Editing a minibinder against a cyanobacterial DUF4177 protein

The target is a DUF4177 domain-containing protein from Cyanophyceae, and the sequence used here may be just one domain of it.

Target sequence: MAIFQYQILVGKNEPNAVVWFLNGNQVGADLLQILNDLGSQGWEVVGIGDIGFDSRSEIVLKKTI

The binding site spans a helix, several strands and nearby loops, with hydrophobic side chains in the middle and polar ones around the rim. The binder is a helical miniprotein of 88 residues.

Starting design: MSMKEKLKRLMELIIAEDVEGLRKFAKEQGITRDTLRDYFRFLARLIGNANEAASVILSAFPFLRKGVITKKDKELMKKVLKKLKEKN

Predicted complex (target, then binder):
Amino acid sequence: MAIFQYQILVGKNEPNAVVWFLNGNQVGADLLQILNDLGSQGWEVVGIGDIGFDSRSEIVLKKTI
Amino acid sequence: MSMKEKLKRLMELIIAEDVEGLRKFAKEQGITRDTLRDYFRFLARLIGNANEAASVILSAFPFLRKGVITKKDKELMKKVLKKLKEKN
């Protein structure tokens, strides 16, 4: 039986970079490194998009446990 | 122009570091949030790696804004482009 967890990366547009937040905590601006680190922990991107109209980027990740 | 052809062209322009060409192409093709979501799903399915697909799709924004792409992102984009050009 599979159990899933979800996380959302929220990207905030800054003048010179997109800064990413996980659970409200800043995790950096190097998205490839962030996603590779999360992938090594079992997190897989299942969606990208904009949940609001404030010009933020959202990345939805899923982990099977 | 098909989604696959648009993706190939986007990646080629980014690999060539042609910021002006990419901005013109994105404007001409009407690339939007919906386009990015479709590109992500298509690319993730095609290459079998959702995190790599997301990284490729989302690396286009820093390039459009600043003309900057890291060596790692460029090499990933070349790898993914090669997979798109291969016969299924």
């Amino acid at each position: 039986m599979a159990i899933f967890q979800y996380q959302i990366l929220v990207g905030k547009n800054e003048p010179n970079a997109v800064v990413w937040f996980l659970n409200g905590n800043q995790v950096g601006a190097d998205l490839l490194q962030i996603l590779n680190d999360l992938g090594s922990q079992g997190w897989e991107v299942v969606g990208i998009g904009d949940i609001g109209f404030d010009s933020r980027s959202e990345i939805v990740l899923k982990k099977t446990i | 122009m098909s989604m696959k052809e648009k993706l190939k062209r986007l990646m080629e322009l980014i690999i060539a570091e042609d910021v002006e060409g990419l901005r013109k192409f994105a404007k001409e093709q009407g690339i939007t949030r919906d386009t990015l979501r479709d590109y992500f799903r298509f690319l993730a399915r095609l290459i079998g790696n959702a995190n790599e697909a997301a990284s490729v799709i989302l690396s286009a924004f820093p390039f459009l804004r600043k003309g900057v792409i890291t060596k790692k992102d460029k090499e990933l984009m070349k790898k993914v482009l090669k997979k798109l050009k291969e016969k299924n």

At the start, binder helix 3 lays Phe40 across target residues Val45 to Ile48 and pairs Arg33 with target Asp50. Helix 4 sets Leu58 against target Leu31, Ile48 and Ile59, while its Asn51 hydrogen-bonds to the target backbone. From helix 5, Lys72 and Leu76 meet target Leu32. All structures and outcomes described here are computed rather than measured.

1. The first trial changes binder leucine 36 to arginine, in helix 3, where the leucine only grazes target Ile48. Following this edit, the complex is predicted to be about equally stable, so the starting design remains the running best. Arg36 forms a salt bridge with target Asp50 and a hydrogen bond to target Ser57. These may only just repay the cost of drawing a charged group out of water.

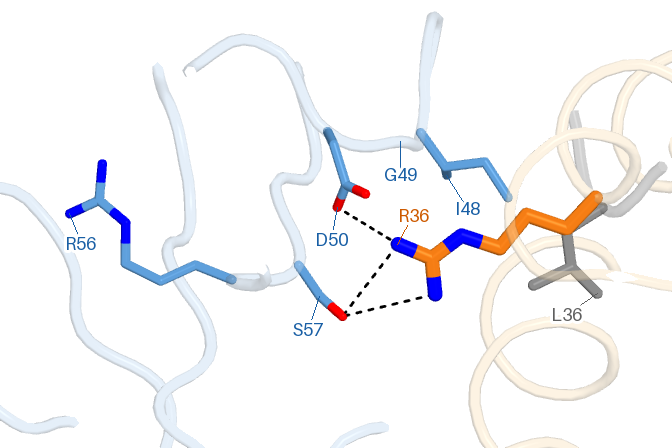
Leucine 36 to arginine, with the old side chain in gray, the new one in orange and target residues, including Ile48, Asp50 and Ser57, in blue. These views use one predicted model apiece and draw its polar contacts as dashes; the description keeps to bonds found in a majority of the models.

2. Next comes binder proline 62 to histidine, at a helix 4 position with no lasting target contact. Predicted binding goes up, and this variant becomes the running best. His62 rests against target Asn13 and Val18 and hydrogen-bonds to the backbone of target Glu14. The pose also shifts: binder Leu36 settles onto target Ile48, and binder Asn51 gains contacts with target Leu35 and Asn36, while contacts with target Trp43, Glu44 and Val46 are lost. The gain could come from the new ring, from relieving the helix of a proline, or from the shift itself.

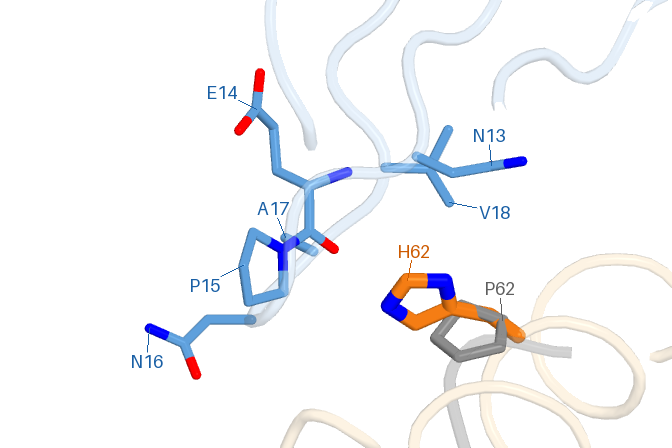
Proline 62 to histidine near target Asn13, Glu14 and Val18, with the old binder laid onto the new pose.

3. This trial changes binder histidine 62 to glutamate, replacing the ring that meets target Asn13, Glu14 and Val18. According to the structural model, the edit greatly decreases binding, and His62 stays. No reliable pose emerges, so there are no new contacts to read. One possibility is that a negative charge sits poorly beside target Glu14 and the nearby backbone oxygens.

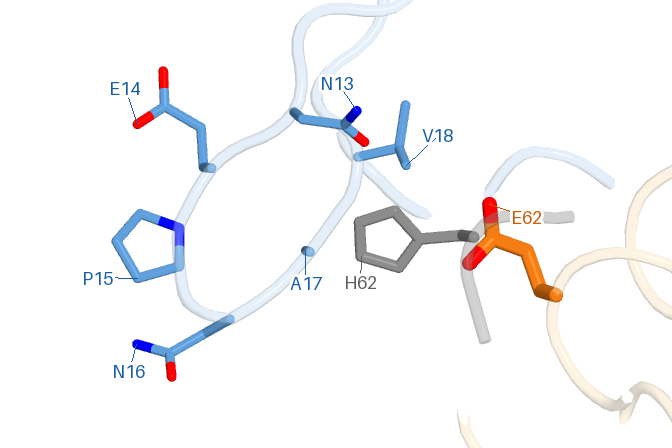
Histidine 62 to glutamate beside target residues Asn13 through Val18.

4. The edit is binder valine 68 to leucine, in a loop where the valine leans on target Asn16. The substitution reduces predicted affinity and is set aside. Leu68 finds no steady partner, binder His62 loses its backbone hydrogen bond to target Glu14, and binder Leu36 comes off target Ile48. The shorter valine may help seat this loop in a way that supports contacts elsewhere.

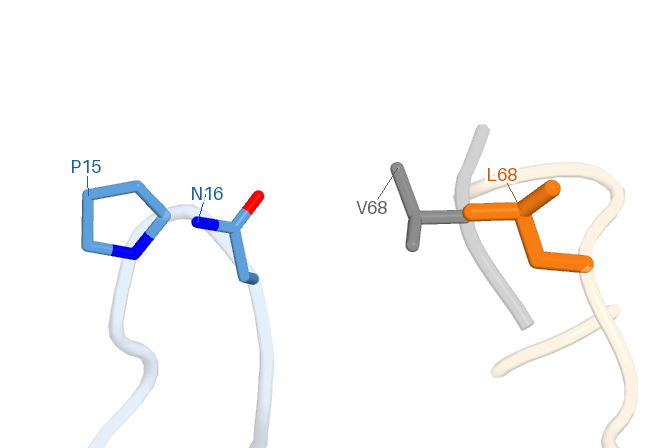
Valine 68 to leucine, with target Pro15 and Asn16.

5. In helix 4, the edit is binder alanine 54 to phenylalanine. The alanine lightly brushes target Leu31, Leu35, Val45 and Ile48. Here is the deal with this variant: it is predicted to bind far worse, and it is dropped. The binder can no longer be placed with confidence. Light contact with so many neighbours probably marks a tight space, with room for a methyl group but not an aromatic ring.

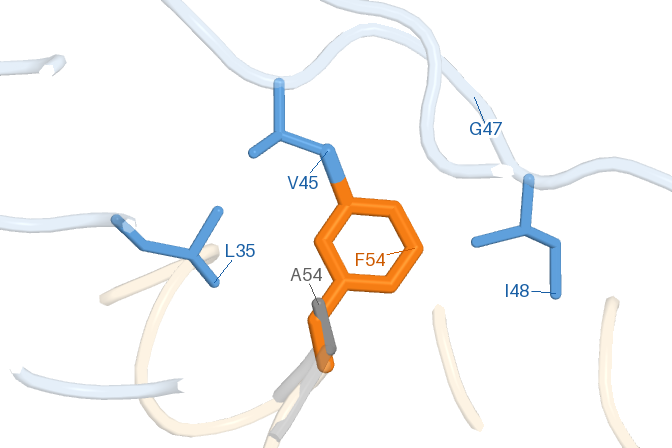
Alanine 54 to phenylalanine among target Leu35, Val45, Gly47 and Ile48.

6. This trial changes binder arginine 65 to tyrosine. The arginine, in helix 4, forms a salt bridge with target Asp50 and lies against target Asp54. Following the edit, the modelled complex is less stable, so Arg65 is kept. Tyr65 touches target Phe53 instead, and that aromatic contact apparently cannot replace a positive charge beside two aspartates.

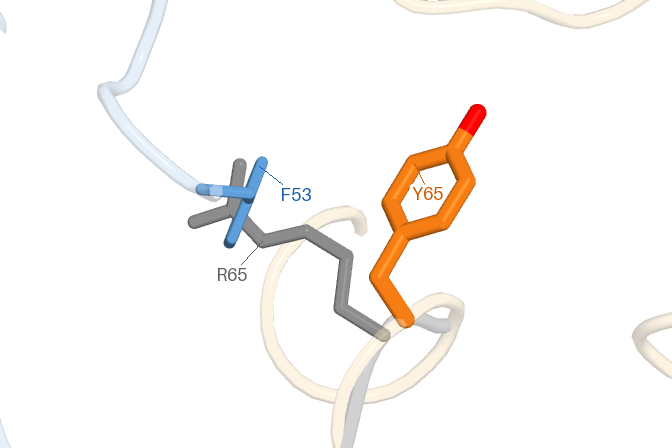
Arginine 65 to tyrosine near target Phe53, with the old binder laid onto the new pose.

7. Next is binder leucine 58 to glutamate. The leucine nestles among target Trp20, Leu31, Ile48 and Ile59. Note the outcome: predicted binding goes down sharply, and the edit is discarded. The variant has no dependable pose. A likely reason is that a carboxylate in this hydrophobic pocket would give up its water without finding an opposite charge.

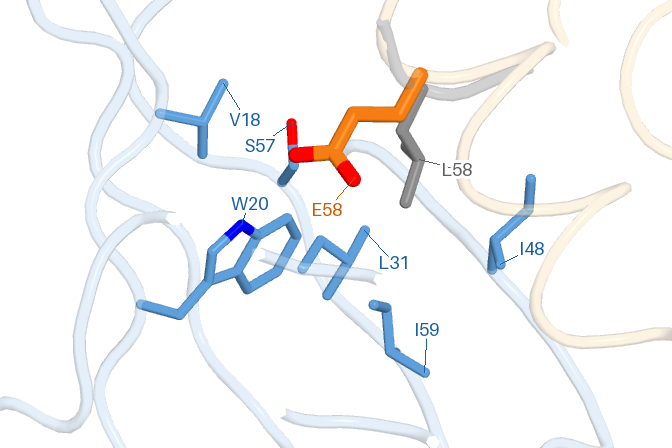
Leucine 58 to glutamate among target Trp20, Leu31, Ile48 and Ile59, with the variant laid onto the earlier design's pose.

8. The edit is binder asparagine 51 to isoleucine. The asparagine lies against target Leu35 and hydrogen-bonds both to that residue's backbone and to target Asn36. According to the structural model, the edit strongly decreases binding, so Asn51 remains. The variant's placement is uncertain, but an isoleucine side chain cannot form hydrogen bonds, which plausibly accounts for the loss.

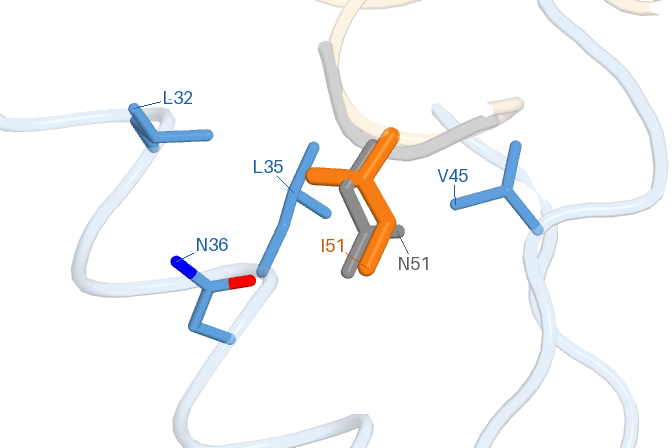
Asparagine 51 to isoleucine, with target Leu32, Leu35, Asn36 and Val45.

9. This trial changes binder histidine 62 to arginine, where the histidine engages target Asn13, Glu14 and Val18. The substitution reduces computed affinity and is not kept. Arg62 retains only the contact with target Val18, and binder Val68 parts from target Asn16. A compact ring seems to fit this stretch better than a flexible side chain of either charge.

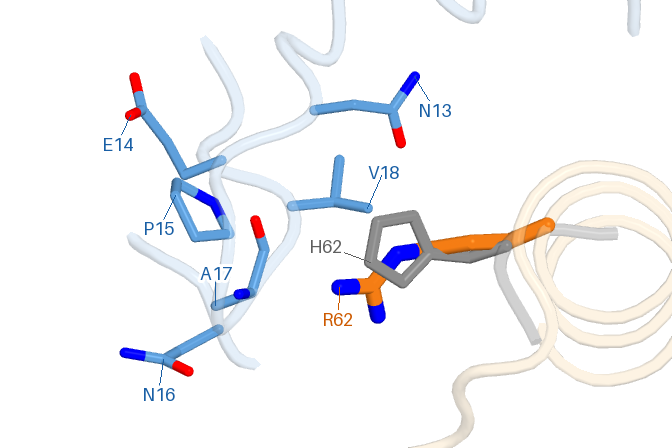
Histidine 62 to arginine beside target residues Asn13 through Val18.

10. In helix 4, the edit is binder serine 55 to methionine. The serine just reaches target Leu31, Leu32 and Leu35. This variant is expected to bind far worse, and the running best is unchanged. No trustworthy pose is found. Methionine suits leucines chemically, so its length may be the problem where the two helices approach each other.

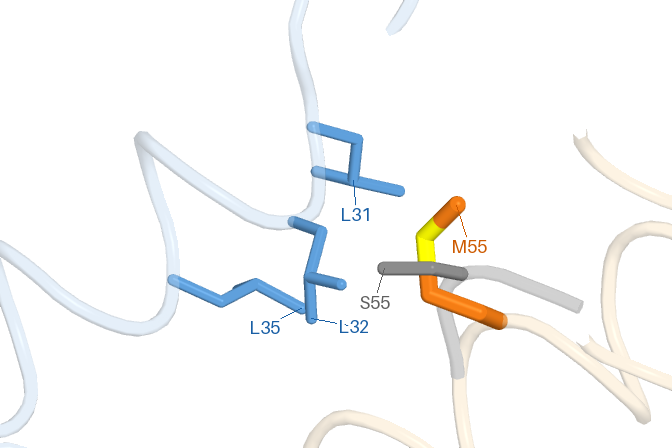
Serine 55 to methionine, facing target Leu31, Leu32 and Leu35.

11. Next is binder arginine 37 to methionine, in helix 3, where the arginine makes only glancing contact with target Ile48. Following the edit, the complex is predicted to be much less stable, so Arg37 stays. The variant has no well-defined pose, and the arginine's slight contact does not explain so large a loss.

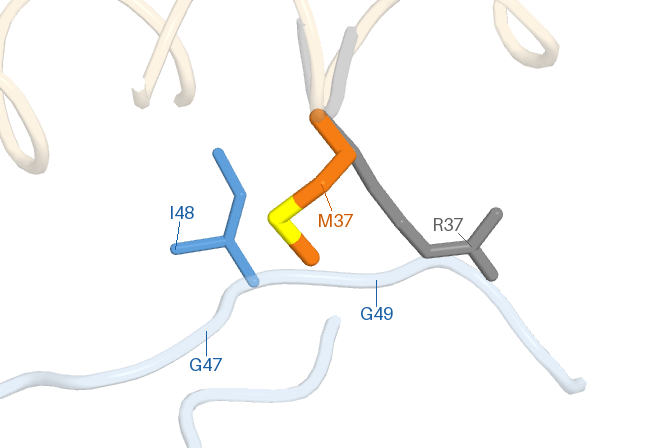
Arginine 37 to methionine near target Gly47, Ile48 and Gly49, with the variant laid onto the earlier design's pose.

12. This trial changes binder serine 55 to threonine, at the position that skims target Leu31, Leu32 and Leu35. Predicted binding goes up, and Thr55 joins His62 in the running best. The threonine now sits against target Leu31 and Leu32. Its single extra methyl group probably fills a small gap that methionine would overfill.

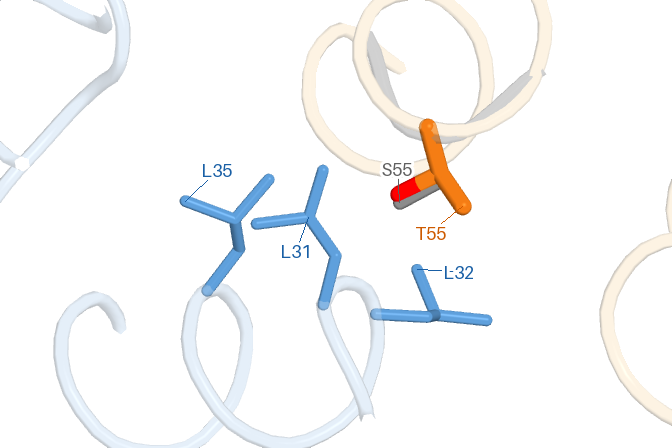
Serine 55 to threonine, facing target Leu31, Leu32 and Leu35.

13. Binder leucine 36 to arginine is tried on the present running best, in which the leucine rests on target Ile48. According to the structural model, the edit decreases binding, and Leu36 is retained. Arg36 hydrogen-bonds to target Ser57 and the backbone of target Gly49. However, binder Arg65 loses its salt bridge with target Asp50, and binder Arg33 leaves target Phe53. The same edit is neutral in trial 1, so its cost here may come from disturbing contacts that have formed since.

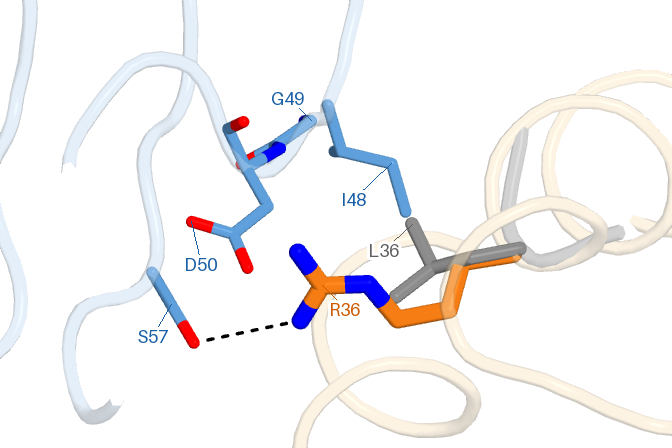
Leucine 36 to arginine, with target Ile48, Gly49, Asp50 and Ser57.

14. The edit is binder arginine 37 to valine, with the arginine still only brushing target Ile48. The substitution greatly reduces predicted affinity and is dropped. No convincing pose results. Valine is a poor helix former, but methionine is a good one and also fares badly, so losing the arginine is the likelier cause. The contacts do not show why.

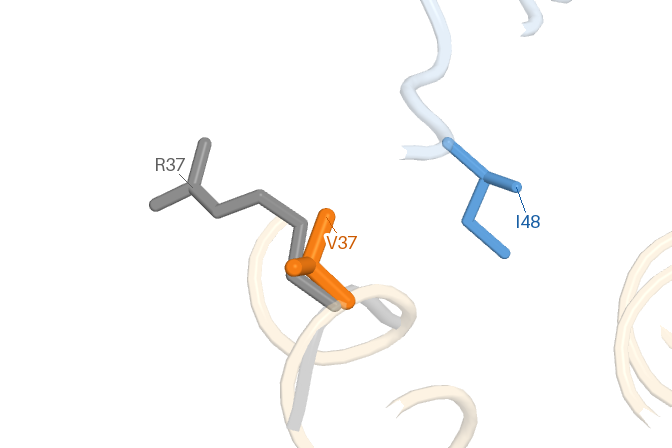
Arginine 37 to valine near target Ile48, with the variant laid onto the earlier design's pose.

15. Binder asparagine 51 to isoleucine is now tried with Thr55 in place. The asparagine still hydrogen-bonds to target Asn36 and the backbone of target Leu35. Here is the deal with this variant: it is predicted to bind far worse, and Asn51 stays. This time there is a pose to read, with Ile51 against target Leu35 and Asn36, and binder Phe40 gaining contact with target Gly47. The hydrogen bonds are gone, which suggests that packing cannot stand in for them.

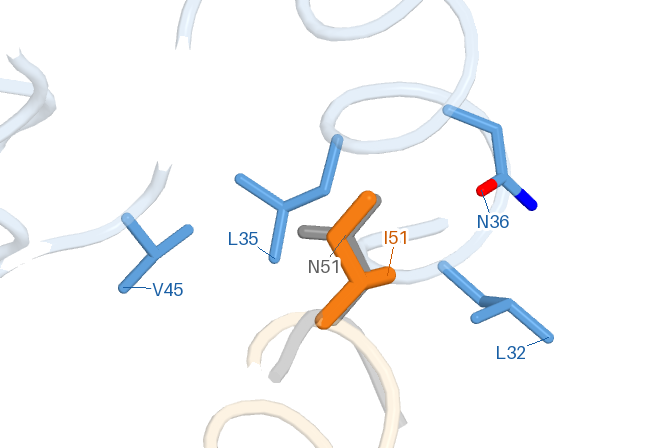
Asparagine 51 to isoleucine beside target Leu32, Leu35, Asn36 and Val45.

16. This trial changes binder alanine 50 to lysine, at a helix 4 position with no steady target contact in the running best. Following the edit, the modelled complex is more stable, and Lys50 is carried forward. The lysine lies along target Glu44 and Val45 and forms a salt bridge with that glutamate. Hydrogen bonds also appear from binder Arg37 to the backbone of target Ile48, and from binder His62 to target Asn13. The long, positive side chain probably helps by reaching a rim charge that alanine cannot pair with.

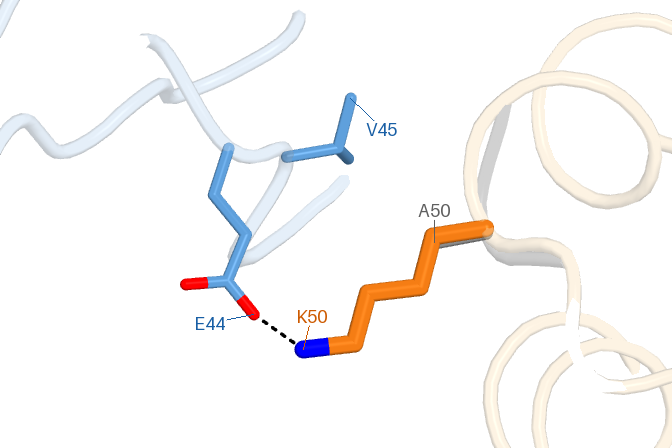
Alanine 50 to lysine, with target Glu44 and Val45.

17. Next is binder aspartate 34 to lysine, in helix 3, where the aspartate has no regular partner on the target. Predicted binding stays about level, and the edit is not adopted. Binder Leu36 picks up contact with target Ile48, but Lys34 itself engages nothing on the target, which may be why reversing the charge matters so little.

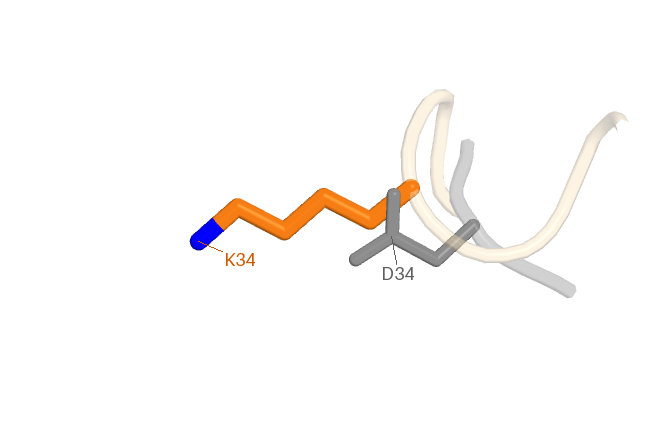
Aspartate 34 to lysine, with no target residue close enough to be drawn.

18. The edit is binder serine 59 to alanine, at a helix 4 position that does not consistently touch the target. According to the structural model, binding is essentially unaffected, so Ser59 remains. Ala59 makes no lasting contact either. Binder Arg37 loses its hydrogen bond to target Ile48, and binder Arg65 comes off target Asp54, hinting that these particular contacts count for little.

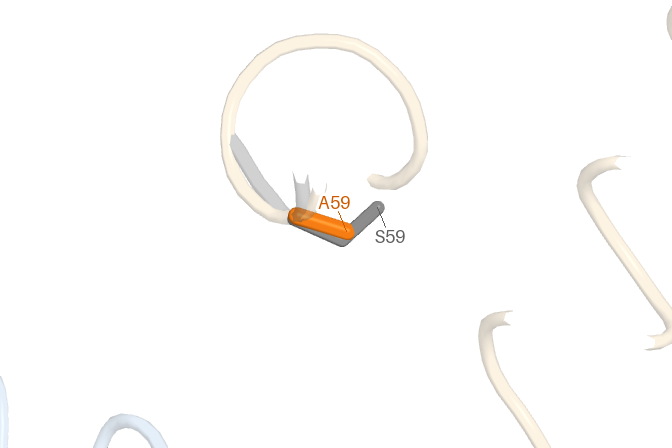
Serine 59 to alanine, with no target residue near enough to show.

19. This trial changes binder aspartate 38 to glutamate, in helix 3, where the aspartate makes no persistent target contact. The substitution is roughly neutral for predicted affinity and is not kept. Glu38 also stays clear of the target, while target Ile48 gains contact with binder Leu36 and loses its hydrogen bond from binder Arg37. Lengthening a side chain outside the interface while keeping its charge presumably changes little.

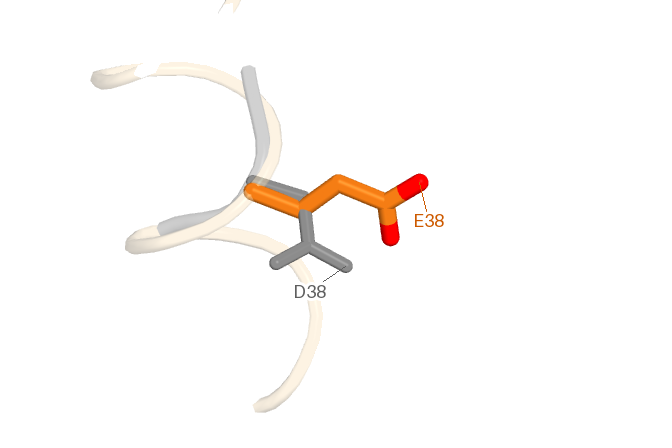
Aspartate 38 to glutamate, with no target residue close enough to appear.

The overall best is the design from trial 16, which carries proline 62 to histidine, serine 55 to threonine and alanine 50 to lysine. It is predicted to bind far better than the start, and its interface is modelled with confidence.

Final design: MSMKEKLKRLMELIIAEDVEGLRKFAKEQGITRDTLRDYFRFLARLIGNKNEAATVILSAFHFLRKGVITKKDKELMKKVLKKLKEKN

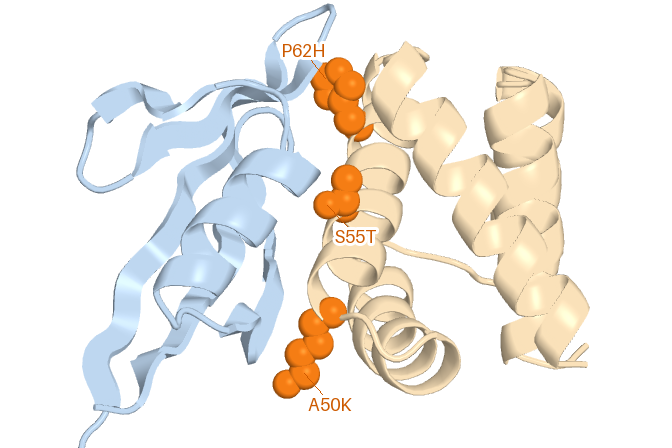
The whole final complex, with the target in pale blue, the binder in pale orange and the side chains that differ from the start as orange spheres.

The predictions favor a binder whose helix 4 carries most of the interface. At its centre, they favor a hydrophobic Leu58 in the pocket of target Trp20, Leu31, Ile48 and Ile59, with small side chains nearby: alanine at binder position 54, and threonine at 55 against target Leu31 and Leu32. Binder Phe40, Ile57 and Leu76 extend this packing, and binder Lys72 pairs with target Asp30, although no trial tests them.

Around the rim, the predictions favor specific partners. Binder Asn51 hydrogen-bonds to target Leu35 and Asn36, binder His62 fits target Asn13, Glu14 and Val18, and binder Val68 meets target Asn16. Positive charges at binder positions 50 and 65 pair with target Glu44 and Asp50, respectively. In binder helix 3, Leu36 and Arg37 are best retained, the latter for reasons the contacts leave unclear.

The binder changes to avoid, on these predictions, are above all bulk at 54 or 55, a negative charge at 58 or 62, and hydrophobic replacements for Asn51 or Arg37. Smaller predicted losses come from tyrosine at 65, leucine at 68, arginine at 62 and, in the design carrying His62 and Thr55, arginine at 36.